# Side-chain requirements for a minibinder against the bacterial nucleoside diphosphate kinase regulator

The surface that the binder covers on the bacterial nucleoside diphosphate kinase regulator runs from a helix at one edge, across a largely nonpolar centre rich in proline and leucine, to an arginine-bearing loop at the other. The 75-residue minibinder lays its first helix across this surface and sets its second beside the loop.

Target sequence: MFADHVPTLTDFDFRRLDALFDRIRRQVAPPPTLSVLERDLGRAVVVPPDQVPSTVVTMNSRAVVLDLDNQERRELTLVFPSSADIEAGRVSVLAPLGSALIGSREGSDISWRTPRGERRMRVERVVYQPEAAGRFDL

Starting binder sequence: MDELLLYHVNTVDNALYFDDAEEYAKELSKEDPEIAVRVLEEVLPKISNKKEREKLEKVYEEAKRRYEERRRRNQ

Co-folded model of the target and the binder:
Amino acid sequence: MFADHVPTLTDFDFRRLDALFDRIRRQVAPPPTLSVLERDLGRAVVVPPDQVPSTVVTMNSRAVVLDLDNQERRELTLVFPSSADIEAGRVSVLAPLGSALIGSREGSDISWRTPRGERRMRVERVVYQPEAAGRFDL
Amino acid sequence: MDELLLYHVNTVDNALYFDDAEEYAKELSKEDPEIAVRVLEEVLPKISNKKEREKLEKVYEEAKRRYEERRRRNQ
Repeated sequence: MFADHVPTLTDFDFRRLDALFDRIRRQVAPPPTLSVLERDLGRAVVVPPDQVPSTVVTMNSRAVVLDLDNQERRELTLVFPSSADIEAGRVSVLAPLGSALIGSREGSDISWRTPRGERRMRVERVVYQPEAAGRFDL
Repeated sequence: MDELLLYHVNTVDNALYFDDAEEYAKELSKEDPEIAVRVLEEVLPKISNKKEREKLEKVYEEAKRRYEERRRRNQ
């Protein structure tokens, strides 16, 4: 379970994510990991795109994350599922890392479970946020 | 590709990034061998690391065997 993940979302991102989960539910009951993300989205603070703080990881934001186990830093872009390419650093919002990252803020720690245990990272910096760059269509 | 399949493909990709992919794929193969086969068919061609690819190829062959065995029991 993501520890106290109450994401901040733009209403544009919220609507697209809500539609995505609606399509998944029509096919099958969501796996437990997706159920947690869906619940967290139901708890989200939703704001207009021009009012989202620049420190929030929104869809298509690029962030530097610090792996708290080995101190490696990685630059990742949070994307919708069809745009995912982990070798290019594009992480799907449906994947465990992406689910933990959406709506989090600079300075926060995120975590998720894997078969080998809990992984933990810190969101160090949002280096690109579409909304802060005036892109409200991403 | 349907959203459930894409979810599993995205999750295996994430697991590759953290060296968890073999464990995740094995669990999926036991739970739903048909989904596991489809997911691995999408992911395997994209894996550049030979050692990781070989590990997942073994899981793929086991998933195919489980899928075939499940089909025979259900016929």

All structures and binding outcomes described here are computational predictions, and none has been measured in an experiment. Each round makes one or more replacements in the parent, the best design up to that point.

## The first helix, from the edge to the centre

Round 1 makes the replacement L6S, at a binder leucine that rests against the target's Pro81 and Ser82. L6S leaves the predicted hold on the target far looser, and the starting design remains the parent. The variant cannot be placed on the target with confidence, so its contacts are unknown. Serine is small and polar, and probably fails to cover the proline ring as leucine does.

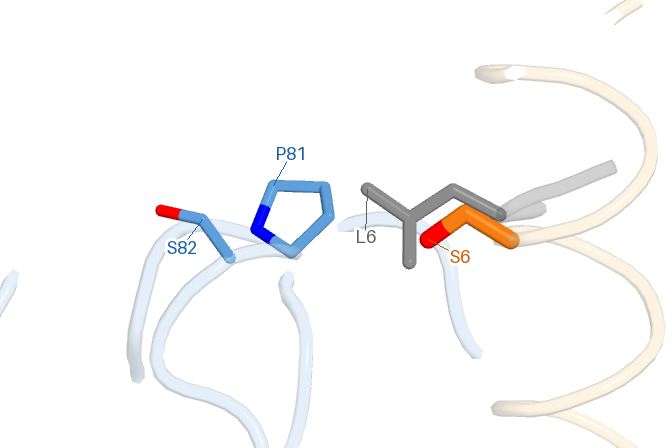
The L6S replacement beside target Pro81 and Ser82, with the old side chain in gray, the new one in orange and target residues in blue. In every panel, a dashed line is a polar contact in that particular model; the discussion ignores those that don't recur across predictions.

Round 2 combines E3W and E23V. Binder Glu3 touches target Arg23 and Ile24, forming a salt bridge with the arginine and a hydrogen bond to Gln27, while binder Glu23 lies against target Pro115 and pairs with Arg116. The double mutant is expected to bind much as the parent does, and is set aside. Trp3 spreads over target Leu20, Arg23, Ile24, Gln27 and Pro81, and Val23 still meets Pro115 and Arg116. Added nonpolar contact may offset the lost charge pairs, or neither change may matter much.

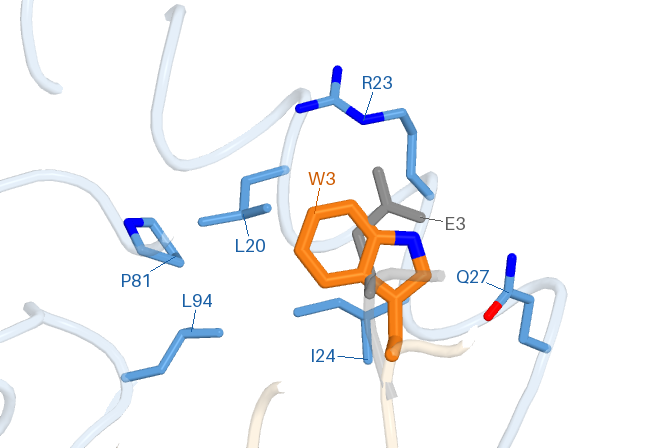
E3W among target Leu20, Arg23, Ile24, Gln27 and Pro81.

Round 3 returns to the binder leucine over target Pro81 and Ser82 with L6Q. After this replacement the binder is predicted to bind more loosely, and Leu6 stays. Again there is no reliable placement. Since glutamine is much nearer to leucine in size than serine is, the position seems to need nonpolar character as well as bulk.

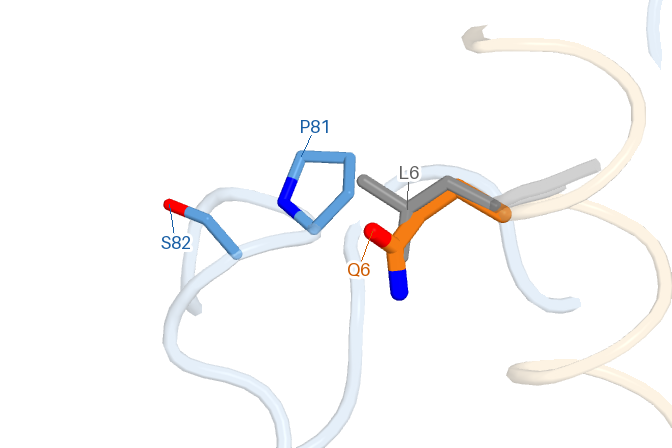
L6Q next to target Pro81 and Ser82.

In round 4 the binder is changed by N14E, at an asparagine that contacts target Ala95 and Pro96 and hydrogen-bonds to the backbone of Leu97. What follows is a large predicted enhancement of binding, and the variant becomes the parent. Glu14 touches Ala95 and Leu97 and keeps the backbone bond, while contacts shift elsewhere along the binder's helix. Target Leu97 lies in the first turn of a helix, where exposed backbone amides favor a negative charge. A carboxylate on a longer side chain plausibly caps this turn better than asparagine can.

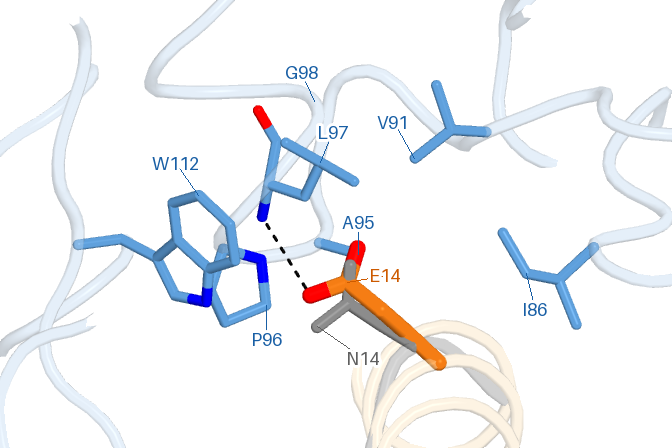
N14E with target Ala95, Pro96, Leu97 and Gly98.

Round 5 introduces Y7M. Binder Tyr7 sits among target Pro31, Leu34 and Leu94 and hydrogen-bonds to Thr33. The binder bearing Y7M is predicted to engage the target more tightly than the parent, and Met7 is carried forward. The methionine touches Pro31 and Leu94 but lacks the hydrogen bond, so the contacts alone do not explain the gain. A flexible nonpolar chain may fit this patch more easily than a rigid ring.

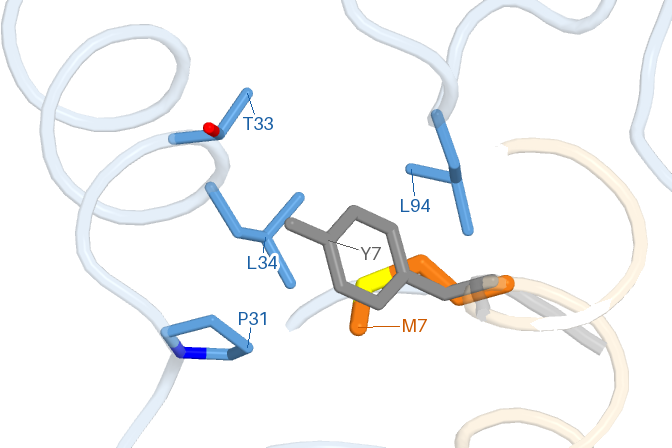
Y7M among target Pro31, Thr33, Leu34 and Leu94.

## The turn between the helices and the arginine loop

Round 6 makes D20E in the binder's second helix, where Asp20 forms a salt bridge with target Arg116. This leaves the computed hold about as it was, and the parent is unchanged. Glu20 still touches Arg116, but hydrogen-bonds to target Thr114 and pairs with Arg119 instead. One arginine partner appears to serve about as well as the other.

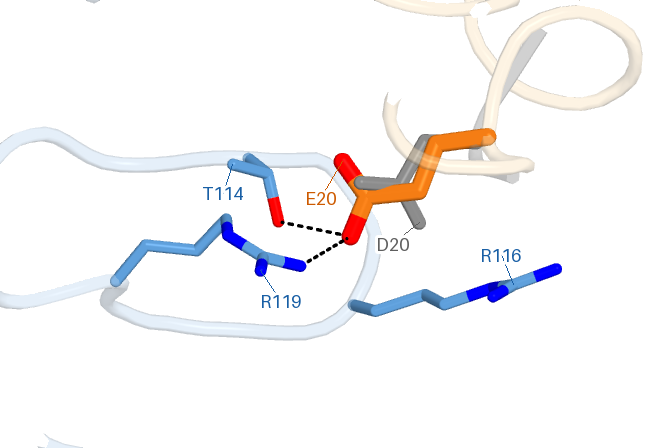
D20E beside target Thr114, Arg116 and Arg119.

Round 7 joins Y17M with Y24W. Binder Tyr17 lies against target Ile86 and hydrogen-bonds to Arg74, whereas binder Tyr24 only grazes target Pro115. The mutant is expected to bind more avidly than the parent, and both replacements are kept. Met17 contacts Arg74, Leu76 and Ile86, with a backbone hydrogen bond linking it to the arginine. Trp24 reaches target Thr33, Pro96, Thr114 and Pro115, and binder Glu14 gains a bond to the backbone of target Gly98. The larger ring plausibly fills space between the centre and the loop, although neither replacement can be credited separately.

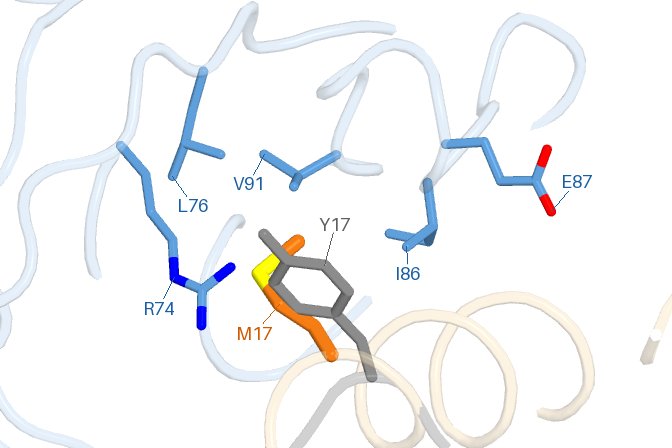
Y17M with target Arg74, Leu76 and Ile86.

Round 8 pairs D13S with D20E. Binder Asp13 only brushes target Ile86, and Asp20 is paired with target Arg116. After these replacements, predicted binding is much as before, and neither is retained. Ser13 remains marginal to the interface, and Glu20 again turns its charge toward target Arg119, suggesting little net change at either site.

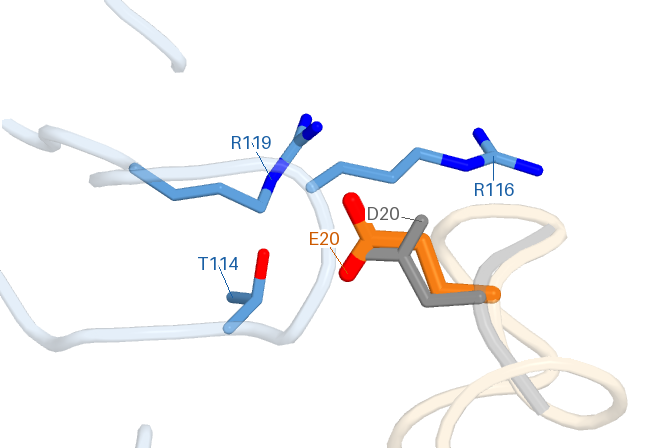
D20E near target Thr114, Arg116 and Arg119.

## The nonpolar centre and the edge helix

In round 9 the binder is changed by T11I, at a threonine resting on target Pro96. No net effect on binding is predicted, and Thr11 stays. Ile11 covers target Ala95 as well as Pro96, but binder Met7 loses a contact that it makes with target Leu34 in the current parent. A gain on one helical turn may be cancelled on its neighbor.

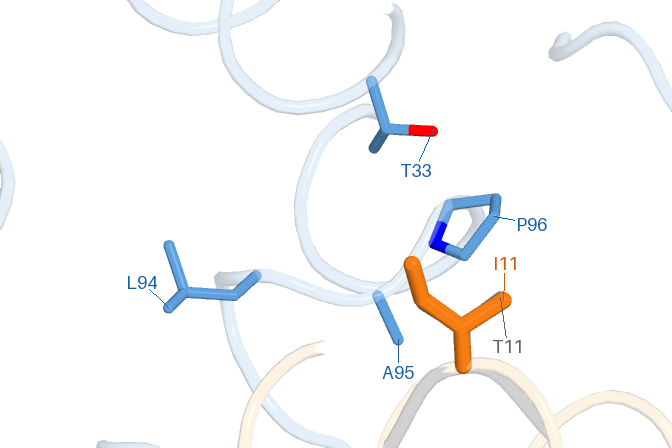
T11I with target Thr33, Leu94, Ala95 and Pro96.

Round 10 makes E3N, where binder Glu3 now touches target Leu20 and pairs with Arg23. The binder bearing E3N is modelled to engage the target about as tightly as the parent, which is retained. Asn3 exchanges those contacts for one with target Ile24, implying that this peripheral salt bridge contributes little.

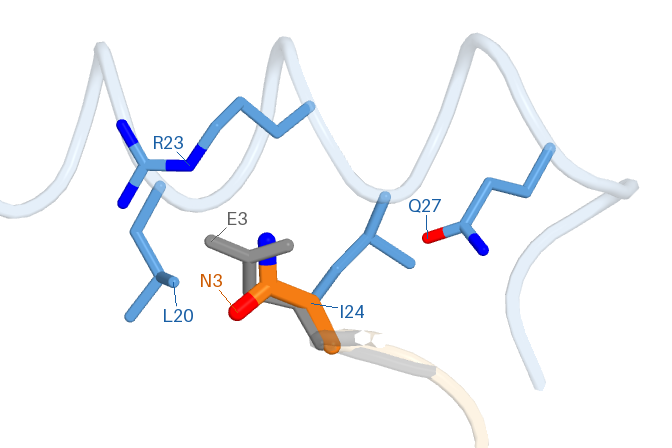
E3N beside target Leu20, Arg23, Ile24 and Gln27.

Round 11 introduces L4F at a binder leucine adjoining target Val28. L4F leaves the predicted hold essentially unchanged and is not adopted. Phe4 adds contact with target Pro31 and a backbone hydrogen bond with Gln27, while binder Phe18 and Asp20 pick up interactions with target Arg119. The contacts do not reveal why these additions bring no benefit.

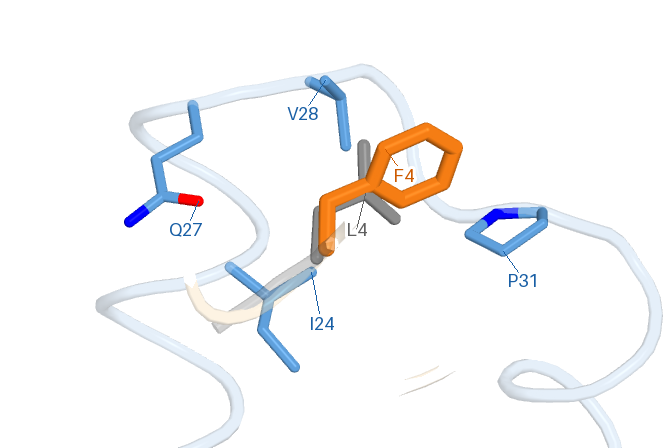
L4F near target Ile24, Gln27, Val28 and Pro31.

## Charged contacts at the loop and the centre

Round 12 combines D20P and E23K. Binder Asp20 and Glu23 each form a salt bridge with target Arg116, and Glu23 also lies against Pro115. The mutant is expected to bind far less avidly than the parent and is discarded. Pro20 touches Arg116 without pairing with it, Lys23 retains only Pro115, and binder Met17 and Phe18 rearrange their contacts.

The earlier, tolerated replacements at these positions always left an acid facing the loop. Removing the acids together and adding a positive charge is therefore a likely cause, although proline may also disturb the binder's backbone.

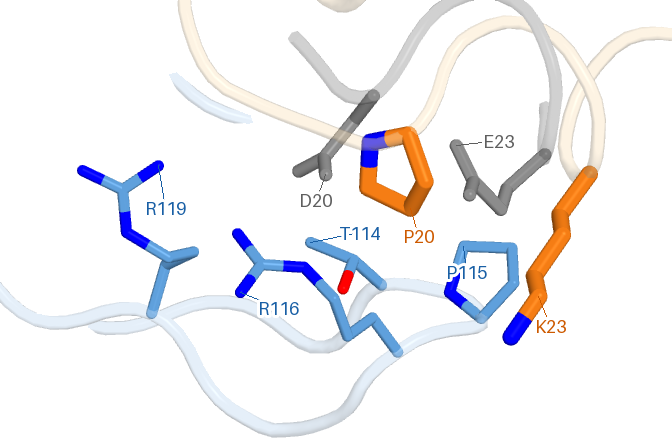
D20P and E23K with target Thr114, Pro115, Arg116 and Arg119.

Round 13 makes E14Q and M17K. Binder Glu14 hydrogen-bonds to the backbone of target Leu97 and Gly98 and also touches Ile86, Ala95 and Pro96, while Met17 spans target Arg74, Leu76 and Ile86. After these replacements the binder is predicted to bind more loosely, so the parent stands. Gln14 keeps Ala95 and the Leu97 bond but loses the Gly98 bond, and Lys17 touches only Ile86. A neutral amide probably caps the target helix less well, and Arg74 may repel the lysine, but the two effects cannot be separated.

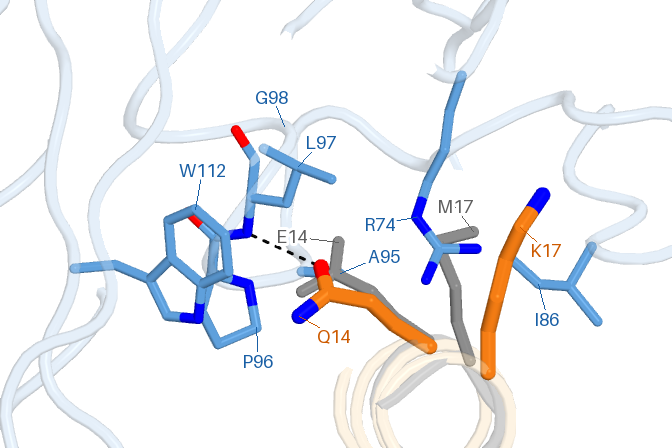
E14Q and M17K among target Arg74, Ile86, Ala95, Leu97 and Gly98.

## Around the rim of the interface

In round 14 the binder is changed by K46E, at a third-helix lysine that makes no lasting contact with the target. The computed result is no net effect, and Lys46 is kept. Glu46 only skims target Glu87, so the position is probably too remote for its charge to matter.

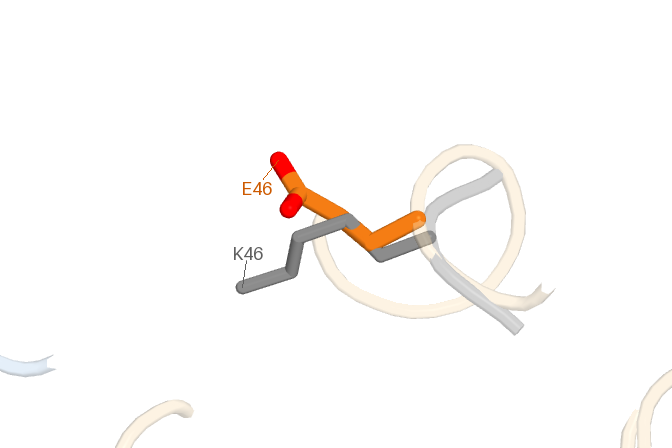
K46E, with no target residue near enough to be drawn.

Round 15 brings together T11I and D20E, whose parent residues meet target Pro96 and Arg116 respectively. The binder bearing both is predicted to engage the target about as tightly as the parent, and is not carried forward. Ile11 again adds target Ala95, and Glu20 again reaches Thr114 and Arg119. These individually neutral replacements show no sign of cooperating.

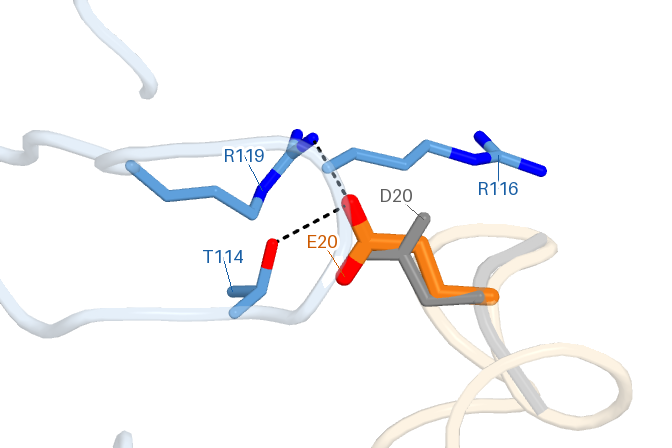
D20E alongside target Thr114, Arg116 and Arg119.

Round 16 makes E3S at the binder glutamate that contacts target Leu20 and Arg23. E3S leaves the modelled hold about as it was, and Glu3 remains. Ser3 touches target Ile24, while binder Phe18 and Asp20 gain interactions with target Arg119. As with asparagine, the salt bridge to Arg23 appears dispensable.

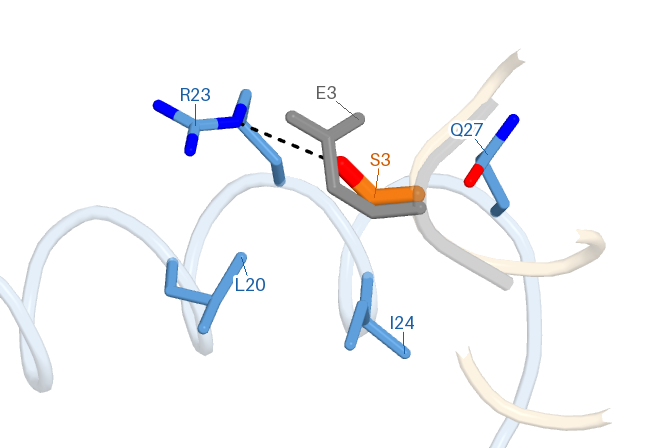
E3S beside target Leu20, Arg23, Ile24 and Gln27.

Round 17 couples D20E with R70W. Binder Asp20 pairs with target Arg116, whereas Arg70, in the binder's fourth helix, has no stable partner on the target. The mutant is expected to bind much as the parent does, and is set aside. Glu20 once more pairs with target Arg119, and Trp70 makes no sustained contact, which probably explains why its bulk adds nothing.

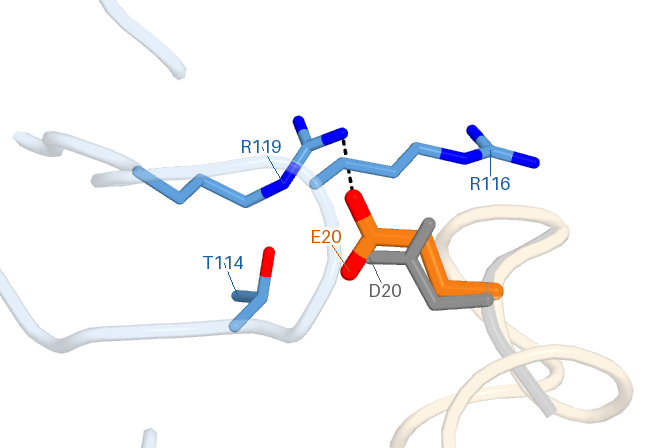
D20E facing target Thr114, Arg116 and Arg119.

## The interface as a whole

The best design is the one formed in round 7. It carries Y7M, N14E, Y17M and Y24W, has a confidently modelled interface, and is predicted to bind far better than the starting design.

Final binder sequence: MDELLLMHVNTVDEALMFDDAEEWAKELSKEDPEIAVRVLEEVLPKISNKKEREKLEKVYEEAKRRYEERRRRNQ

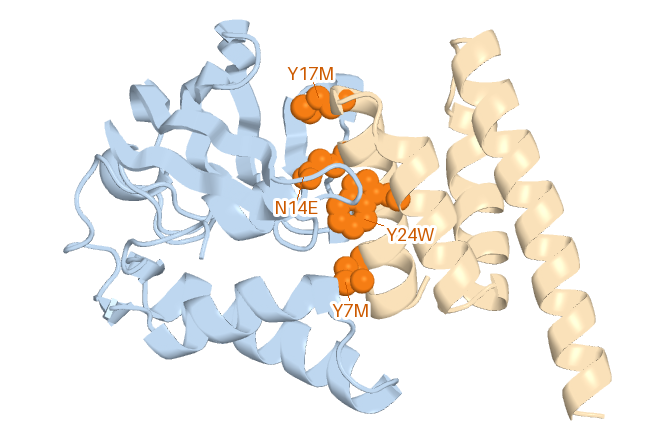
The final complex, with the target in pale blue, the binder in pale orange and side chains that differ from the start as orange spheres.

The predictions most clearly favor glutamate at binder position 14, directed at the backbone of target Leu97 and Gly98. Around it they favor nonpolar side chains: leucine at position 6 over target Pro81, methionine at 7 against Pro31 and Leu94, and, as a pair, methionine at 17 beside Leu76 and Ile86 with tryptophan at 24 between Pro96 and Pro115. They also favor keeping negative charge at binder position 20 or 23, facing the arginine loop. Binder Asn10, bonded to target Ser92, and Phe18, against target Leu97 and Trp112, belong to the interface but are never varied.

Binder positions 3, 4, 11, 13, 46 and 70 accept the replacements tried without predicted gain, even where contacts are added. The changes to avoid, according to the predictions, are a polar residue at position 6, a neutral amide at 14 combined with lysine at 17, and proline at 20 combined with lysine at 23.